# Designing a minibinder against a bacteriocin immunity protein

The starting design is a 66-residue minibinder that lays its first helix across the helices of its target, a bacteriocin immunity protein from Lactiplantibacillus. A short binder strand pairs with both ends of the target chain, and a second helix rests alongside. Every structure and outcome here comes from computation, and nothing has been measured.

Target sequence: MKYSRDQLMQTISSETDKVWDNGAALALISFVKEEIESTGQPLSQSQTDALAKSLTYISKANTKNSLIATFNVFTTLGIFKAN

Starting binder sequence: NPPLTLKQNLIAHISFFEALLESASDDDDDDGDDDTDISKEELIEIIEILKDALRDYLRSERRARQ

The two are predicted to dock like this:
Amino acid sequence: MKYSRDQLMQTISSETDKVWDNGAALALISFVKEEIESTGQPLSQSQTDALAKSLTYISKANTKNSLIATFNVFTTLGIFKAN
Amino acid sequence: NPPLTLKQNLIAHISFFEALLESASDDDDDDGDDDTDISKEELIEIIEILKDALRDYLRSERRARQ
Repeated sequence: MKYSRDQLMQTISSETDKVWDNGAALALISFVKEEIESTGQPLSQSQTDALAKSLTYISKANTKNSLIATFNVFTTLGIFKAN
Repeated sequence: NPPLTLKQNLIAHISFFEALLESASDDDDDDGDDDTDISKEELIEIIEILKDALRDYLRSERRARQ
């Protein structure tokens, strides 16, 4: 079965969104926010929004990079055949 | 309770390879240097290994909570 690079990258992106948009990103944001505020400094709404955007971005980037890395390893090992 | 990055990445890996298996076309026209060829048998085996790994992770997580 043959897959284009664009098809692979789109699938990586959509599957990454699915695993983080199911509440996992919200749970991570809530945990980090609570940890920061436990030091006695409450976050403003704008700081909370920036935290939420940053954590979501970093989490999705990490998952995308791990999928790309797995794909590249399988290609290097000859499990997947790149042209 | 923070989400576990390993758990989310395992789930993402399983979902990704399952999506490739379901979207595959056997009649695909081979016209690109960028194309990657992956056998159905290899996809099925990869998914099986990943599901076993997730099962083992979930058992280990359950024991750590006792």

Along the binder's first helix, Gln8, Asn9 and His13 make hydrogen bonds, while Phe16, Phe17 and Leu20 cover a largely hydrophobic surface. Binder residues 35 to 38 bond, backbone to backbone, with target Met1, Tyr3, Lys81 and Asn83. All substitutions are in the binder, and each candidate is compared with the baseline, the best design so far.

1. What does S15K + S39F + K40W + L43Y do? Binder Ser15 grazes target Glu15, Ser39 grazes target Met1, and Lys40 and Leu43 rest against that same methionine. The modelled interface deteriorates sharply. No reliable pose emerges, so we can only suspect that three new aromatic rings crowd the area around target Met1.

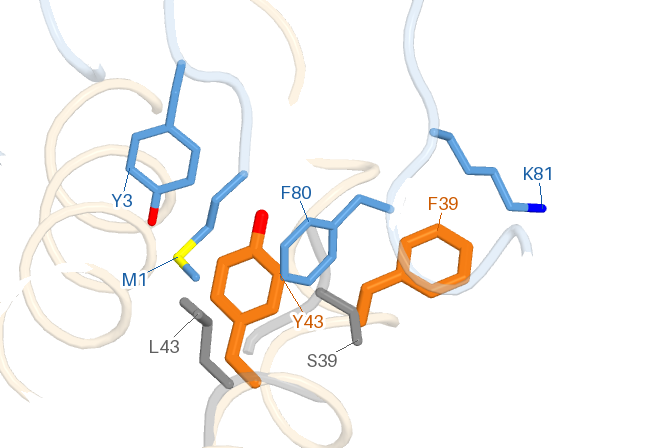
L43Y and S39F are laid onto the earlier pose near target Met1, Tyr3, Phe80 and Lys81, with old side chains gray, new ones orange and target residues blue. Throughout, dashed lines are the polar contacts of just the one model drawn; the text follows the consensus of the predictions, so the two can differ.

2. How does F17T + D33Y + D34V + I38L fare? Binder Phe17 lies against target Thr70, Phe74 and Phe80, and Ile38 pairs with the backbone of target Met1 while touching target Tyr3 and Phe80. The two aspartates only skim the surface. The calculation strongly disfavors this candidate and cannot place it with confidence. Losing a ring and reshaping a neighboring side chain may disrupt packing around target Phe80, though no substitution is tested alone.

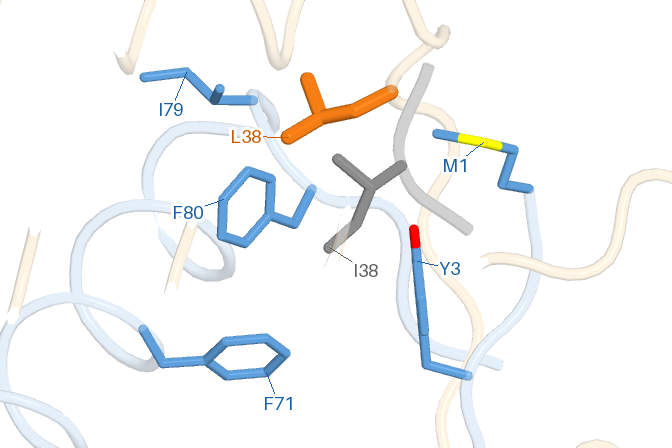
I38L is laid onto the earlier pose beside target Met1, Tyr3, Phe71, Ile79 and Phe80.

3. What about T36I alone? In the binder's strand, Thr36 bonds to the backbone of target Tyr3 and touches target Phe71. The score is essentially level, and the starting design remains the baseline. Isoleucine keeps both contacts and also reaches target Leu8 and Ala82. A hydrophobic side chain seems to fit here, but added contacts need not bring a predicted gain.

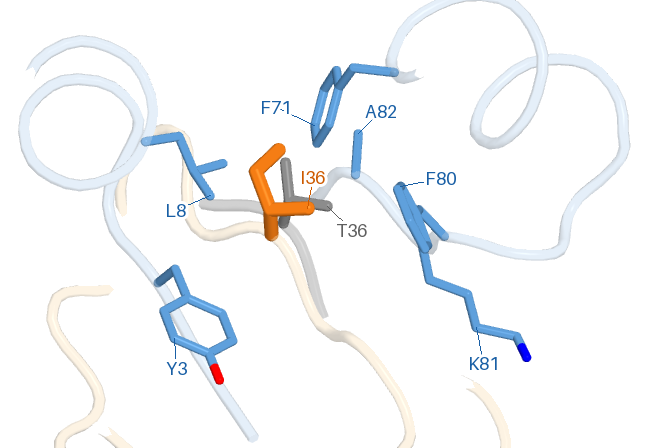
T36I is shown among target Tyr3, Leu8, Phe71, Phe80, Lys81 and Ala82.

4. And if it comes as part of T5L + A24G + D30S + T36I? Binder Thr5 brushes target Asn62, Ala24 touches target Met1, Asp30 touches target Lys2, and Thr36 sits as before. The modelled interface improves, and all four substitutions enter the baseline. Leu5 settles against target Trp20 and Asn62, and Ile36 again adds target Leu8 and Ala82. Gly24 and Ser30 make no lasting contact, and binder Glu42 eases away from target Ile79. Since T36I alone is neutral, the others probably contribute. Leucine covering a tryptophan is a plausible reason, but it cannot be separated from the loop changes.

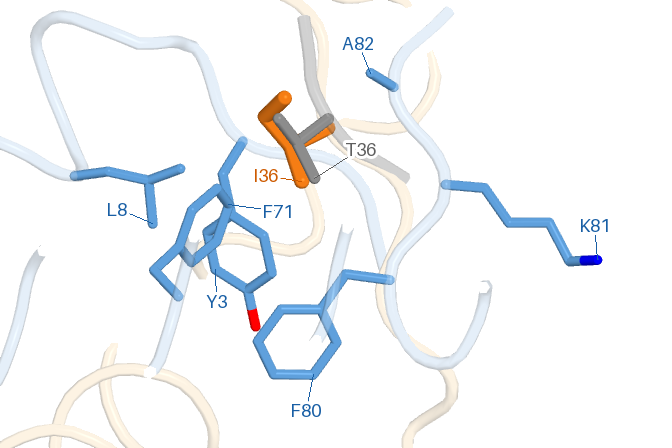
T36I appears with target Tyr3, Leu8, Phe71, Phe80, Lys81 and Ala82.

5. What follows from A12Y + S15T + S25M + D37N? Binder Ala12 sits against target Val19, Ser15 now hydrogen-bonds to target Glu15, and Ser25 skims target Met1 and Lys2. Asp37 bonds to the backbones of target Met1 and Lys81. The set is predicted to weaken binding greatly, and it yields no dependable pose. Tyrosine may be too large for the alanine's space, or the strand's hydrogen bonds may suffer.

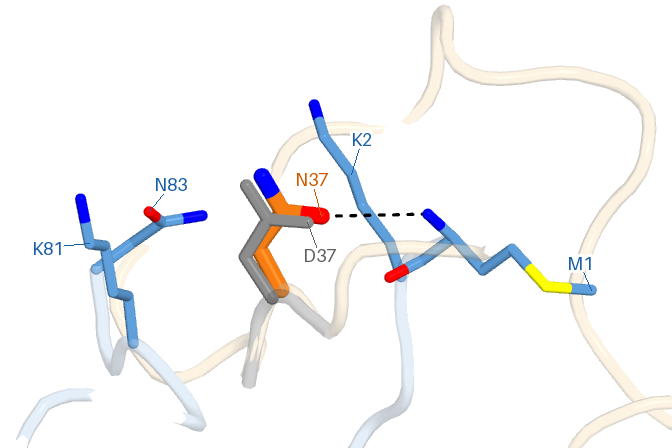
D37N is shown beside target Met1, Lys2, Lys81 and Asn83.

6. Where does N1M + H13F + E42S + L43I lead? Binder His13 lies on target Ser66, Leu67 and Thr70, hydrogen-bonding to the last. Asn1 touches target Leu28 and Phe31, while Glu42 and Leu43 make only glancing contact. This candidate is inferior by the score. Phe13 keeps the histidine's neighbors but cannot make its hydrogen bond, and binder Phe17 slips off target Thr70 and Phe74. Binder Met1 and Ser42 contribute little contact, although Ile43 meets target Tyr3. The missing bond and looser packing nearby are likely costs.

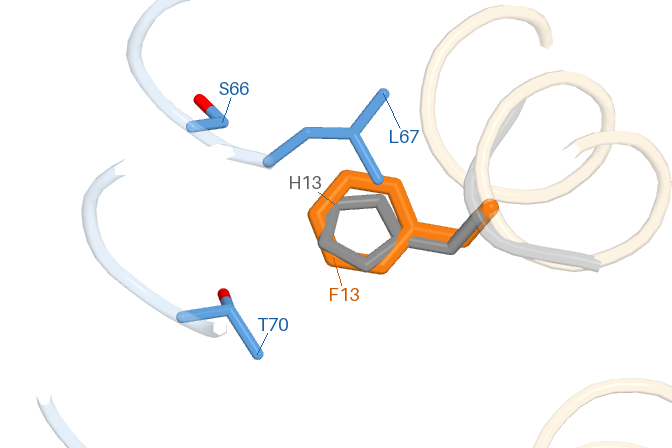
H13F is shown against target Ser66, Leu67 and Thr70.

7. What would you expect of F16A? Binder Phe16 spans target Thr11, Ile12 and Leu67 in the middle of the interface. Predicted binding hardly changes, and the baseline keeps phenylalanine. Ala16 touches target Glu15 and Leu67, binder Phe17 picks up target Phe71 as Ile36 loses it, and binder Pro3 gains target Ala24 and Ala27. Such shifts may offset the missing ring, so a well-packed residue is not necessarily indispensable.

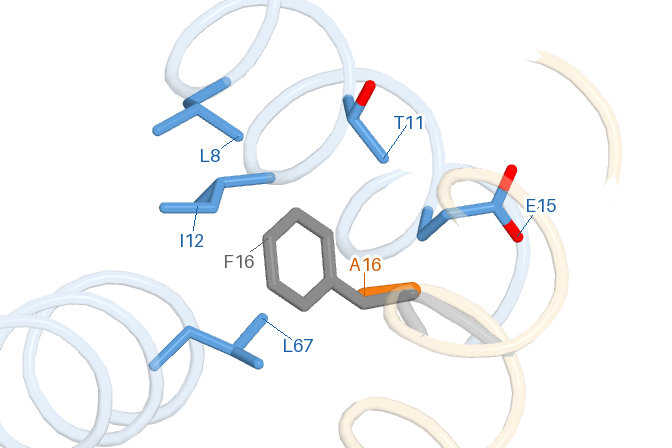
F16A is drawn with target Leu8, Thr11, Ile12, Glu15 and Leu67.

8. How does the model respond to F17P + D28A + D33E + I46F? Binder Phe17 covers target Thr70, Phe74 and Phe80, Ile46 meets target Phe74, and the two aspartates graze target Lys2 and Asn83. The interface deteriorates in the model. Pro17 makes no stable contact, Phe46 still meets target Phe74, and the loop positions remain marginal. Proline removes the aromatic surface and a backbone hydrogen-bond donor within a helix, which makes it the likeliest cause.

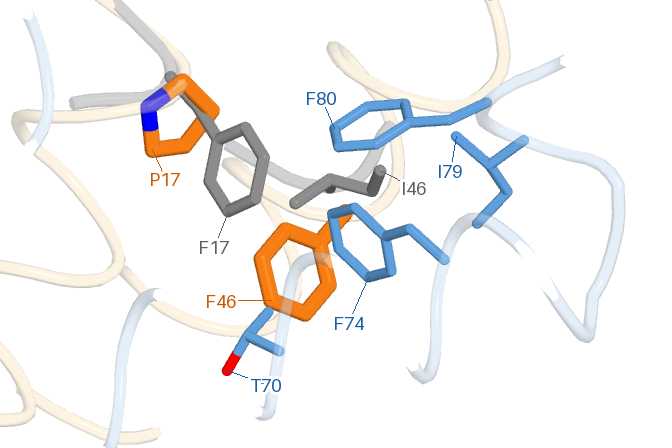
I46F and F17P are shown near target Thr70, Phe74, Ile79 and Phe80.

9. Does K40M make a difference? Lys40, on the binder's second helix, leans on target Met1. The calculation has no clear preference, so lysine stays. Met40 makes the same contact, suggesting that a long, flexible side chain serves here with or without a charge.

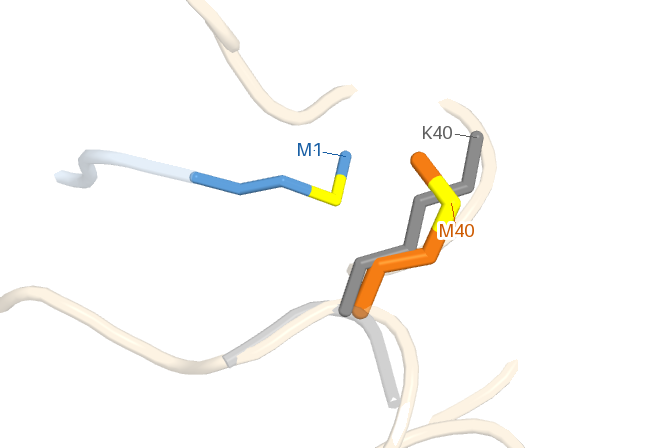
K40M is shown next to target Met1.

10. What happens with N9S + S15Y + F17W + D26K? Binder Asn9 hydrogen-bonds to target Asn62 and Thr63, and Ser15 to target Glu15. Phe17 covers target Thr70, Phe74 and Phe80, and Asp26 brushes target Met1. By the score, the result is far inferior. Ser9 loses both bonds, Tyr15 trades its bond for packing against target Glu15 and Val19, and Trp17 retains the two target phenylalanines. Binder His13 also switches its bond from target Thr70 to Ser66, and binder Asp35 unpairs from target Asn83. This widespread loss of hydrogen bonds probably outweighs the added packing.

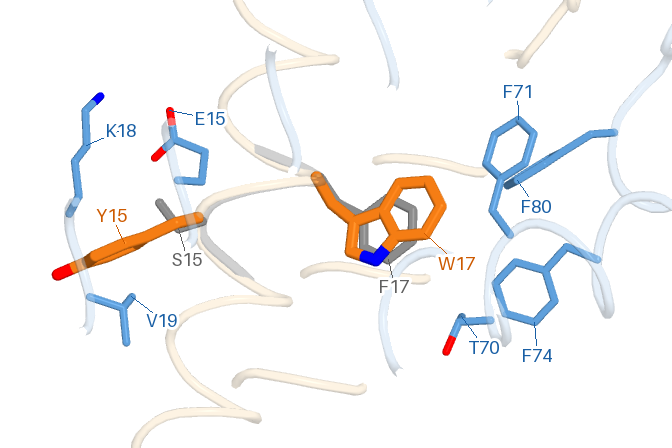
F17W and S15Y appear with target Glu15, Lys18, Val19, Thr70, Phe71, Phe74 and Phe80.

11. How about N1R + D26E + D35L + I38T? Binder Asn1 touches target Leu28 and Phe31, and Asp26 grazes target Met1. Asp35 and Ile38 pair with the backbones of target Asn83 and Met1, with Ile38 also against target Tyr3 and Phe80. The modelled interface comes out about even, and the baseline stands. Arg1 loses contact, while Glu26 reaches target Met1 and Leu35 target Lys2. Thr38 still touches target Phe80 and adds a bond to the backbone of target Ile79. Both backbone pairings survive, which may explain the tolerance.

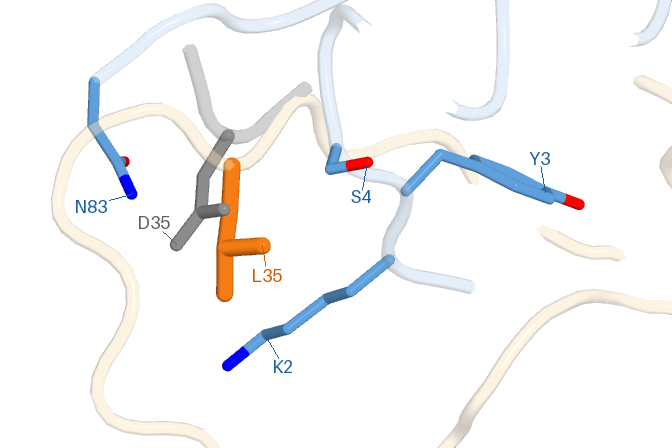
D35L is shown with target Lys2, Tyr3, Ser4 and Asn83.

12. What does one added hydroxyl do, in F17Y? Binder Phe17 still rests on target Thr70, Phe74 and Phe80. The substitution is predicted to strengthen binding and joins the baseline. Tyr17 keeps both target phenylalanines, leaves target Thr70 and shows no new hydrogen bond to the target. Farther off, binder Pro3 gains target Ala24, Ala27 and Leu28, while binder Leu4 and Gln8 give up contacts there. The helix may sit a little differently, but the contacts do not clearly explain the gain.

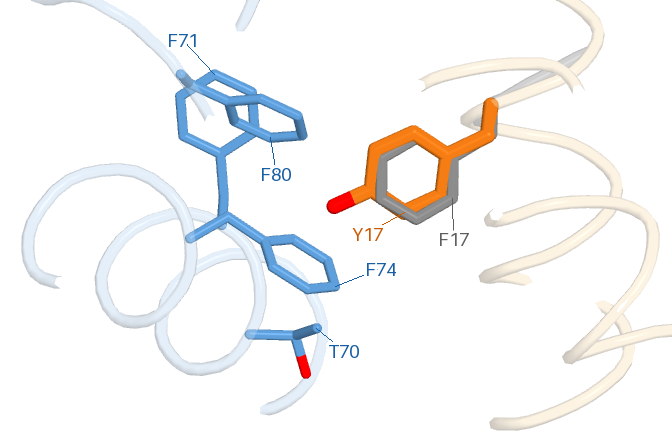
F17Y is shown beside target Thr70, Phe71, Phe74 and Phe80.

13. Does moving a branch point matter, as in I11L? In the baseline, binder Ile11 only brushes target Val19. The two designs are comparable by the score, and isoleucine is retained. Leu11 brushes the same valine, so the position is probably too peripheral for this change of shape to count.

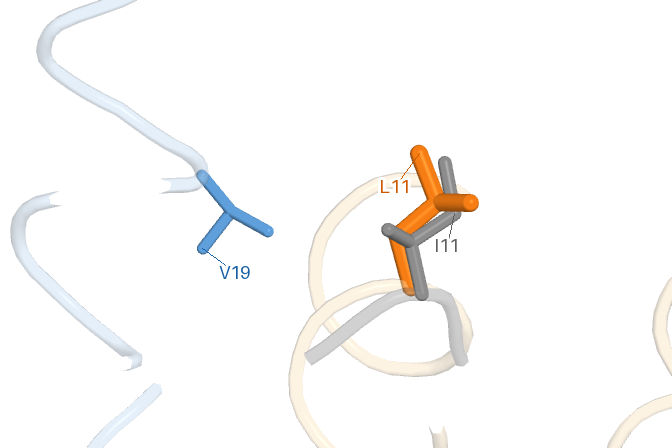
I11L is drawn near target Val19.

14. What comes of P2K + P3A + L20Y + D34E? Binder Pro2 touches target Phe31, and Pro3 target Ala24, Ala27 and Leu28. Leu20 nestles against target Tyr3 and Leu8, its backbone bonding to that tyrosine, and Asp34 now forms a salt bridge with target Arg5. The candidate is heavily disfavored by the calculation. With no trustworthy pose to inspect, crowding by Tyr20 and loss of the rigid prolines remain guesses.

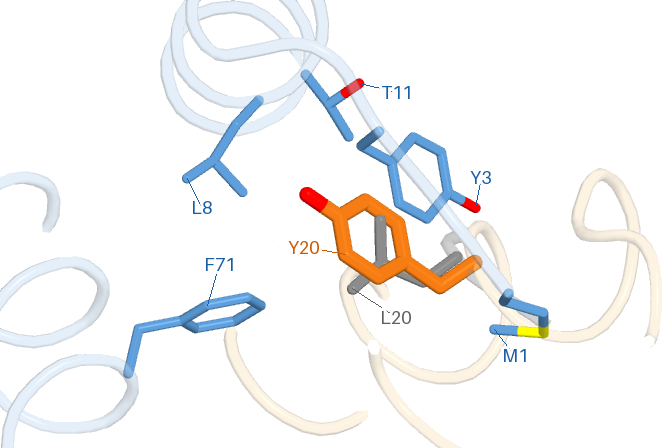
L20Y appears among target Met1, Tyr3, Leu8, Thr11 and Phe71.

15. What is the effect of G32A? Gly32 lies in the binder's acidic loop, with no persistent target contact. Predicted binding stays much the same, as does the baseline's claim to its place. Ala32 makes no lasting contact either, so the added methyl group presumably has nothing to act on.

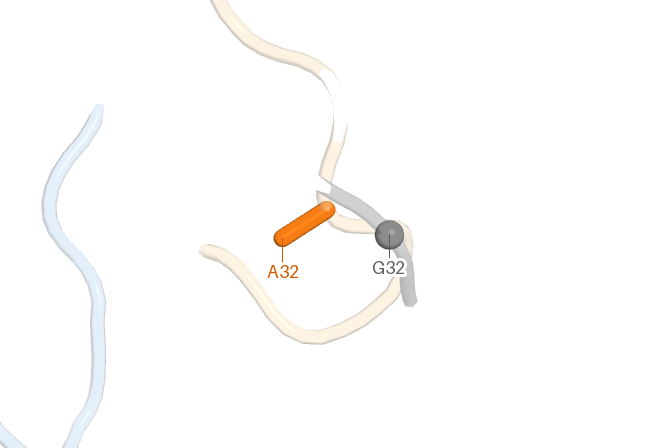
G32A is shown with no target residue close enough to draw.

16. How does L5N + H13I + I36M + K40D compare? Binder Leu5 touches target Trp20 and Asn62, and His13 bonds to target Thr70 while lying on target Ser66 and Leu67. Ile36 pairs with target Tyr3 amid target Leu8, Phe71 and Ala82, and Lys40 meets target Met1. The modelled interface deteriorates severely, leaving no credible pose. Isoleucine cannot supply the histidine's side-chain bond and asparagine offers less hydrophobic surface than leucine, so several sites may fail together.

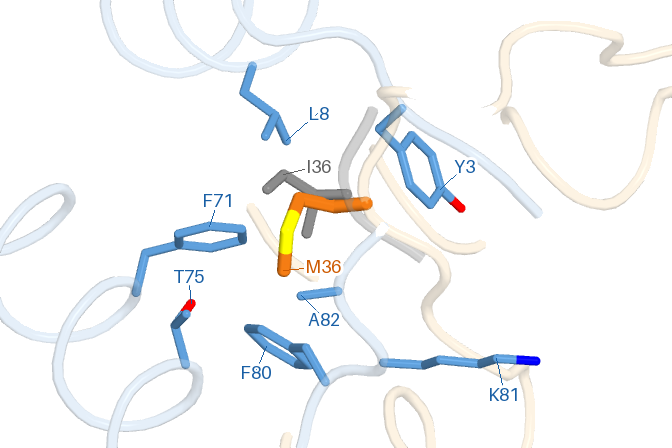
I36M is shown with target Tyr3, Leu8, Phe71, Thr75, Phe80, Lys81 and Ala82.

17. What do you make of P2L + Y17F + L21G + E42K? Binder Pro2 touches target Phe31, Tyr17 target Phe74 and Phe80, and Glu42 target Ile79, while Leu21 skims target Met1 and Tyr3. Together these substitutions are predicted to weaken binding substantially. Phe17 regains target Thr70 and Lys42 keeps target Ile79, but Leu2 makes no stable contact and binder Pro3 leaves its patch. Undoing the favored tyrosine probably costs something, and glycine may also loosen the helix.

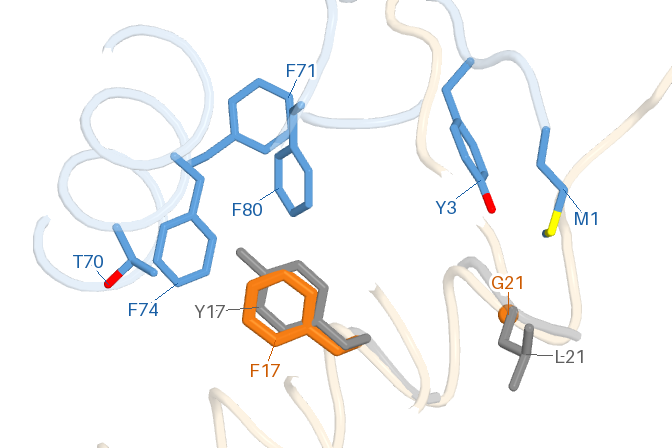
Y17F and L21G are drawn with target Met1, Tyr3, Thr70, Phe71, Phe74 and Phe80.

18. What does D29E bring? Binder Asp29 sits in the acidic loop without a regular partner on the target. The score scarcely moves, and the baseline is kept. Glu29 likewise finds no partner, though binder Pro3 loses target Ala24. Lengthening an unengaged side chain while keeping its charge seems to matter little.

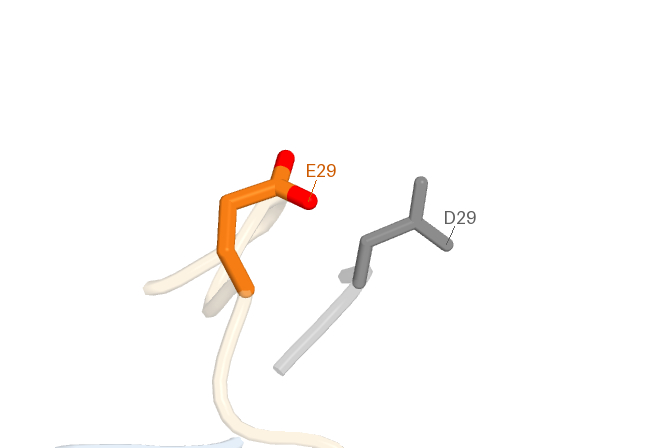
D29E is shown with the old binder laid onto the new pose and no target residue close enough to draw.

The best design overall is candidate 12, carrying T5L + F17Y + A24G + D30S + T36I. It is far superior to the start by the score, and its interface is predicted with confidence.

Final binder sequence: NPPLLLKQNLIAHISFYEALLESGSDDDDSDGDDDIDISKEELIEIIEILKDALRDYLRSERRARQ

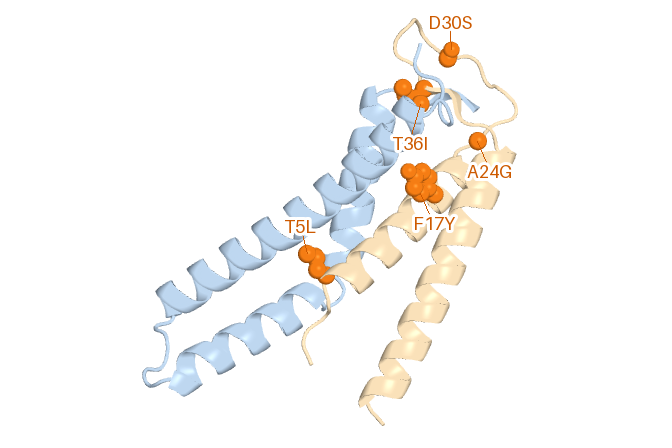
The whole final complex has the target in pale blue, the binder in pale orange and the side chains that differ from the start as orange spheres.

So what does this target want? The predictions favor a helix that combines hydrophobic packing with well-placed polar groups. Binder Tyr17, against target Phe74 and Phe80, is the only substitution favored on its own. The favored design also sets Leu5 on target Trp20, Leu20 on target Tyr3 and Leu8, and Pro2 and Pro3 on the target helix bearing Leu28 and Phe31. It keeps Ala12 small and retains hydrogen bonds from binder Gln8, Asn9, His13 and Ser15. Binder residues 35 to 38 hold both ends of the target through their backbones and accept some side-chain changes when that pairing survives.

The calculation tolerates the single substitutions tried at binder positions 11, 16, 29, 32 and 40. It disfavors candidates that put proline or glycine in the first helix, remove the ring at 17, give up the hydrogen bonds at 9 or 13, or add bulky aromatics at 12, 15, 20 or around target Met1. Those warnings all come from grouped substitutions, so each is a likely hazard rather than an isolated cause.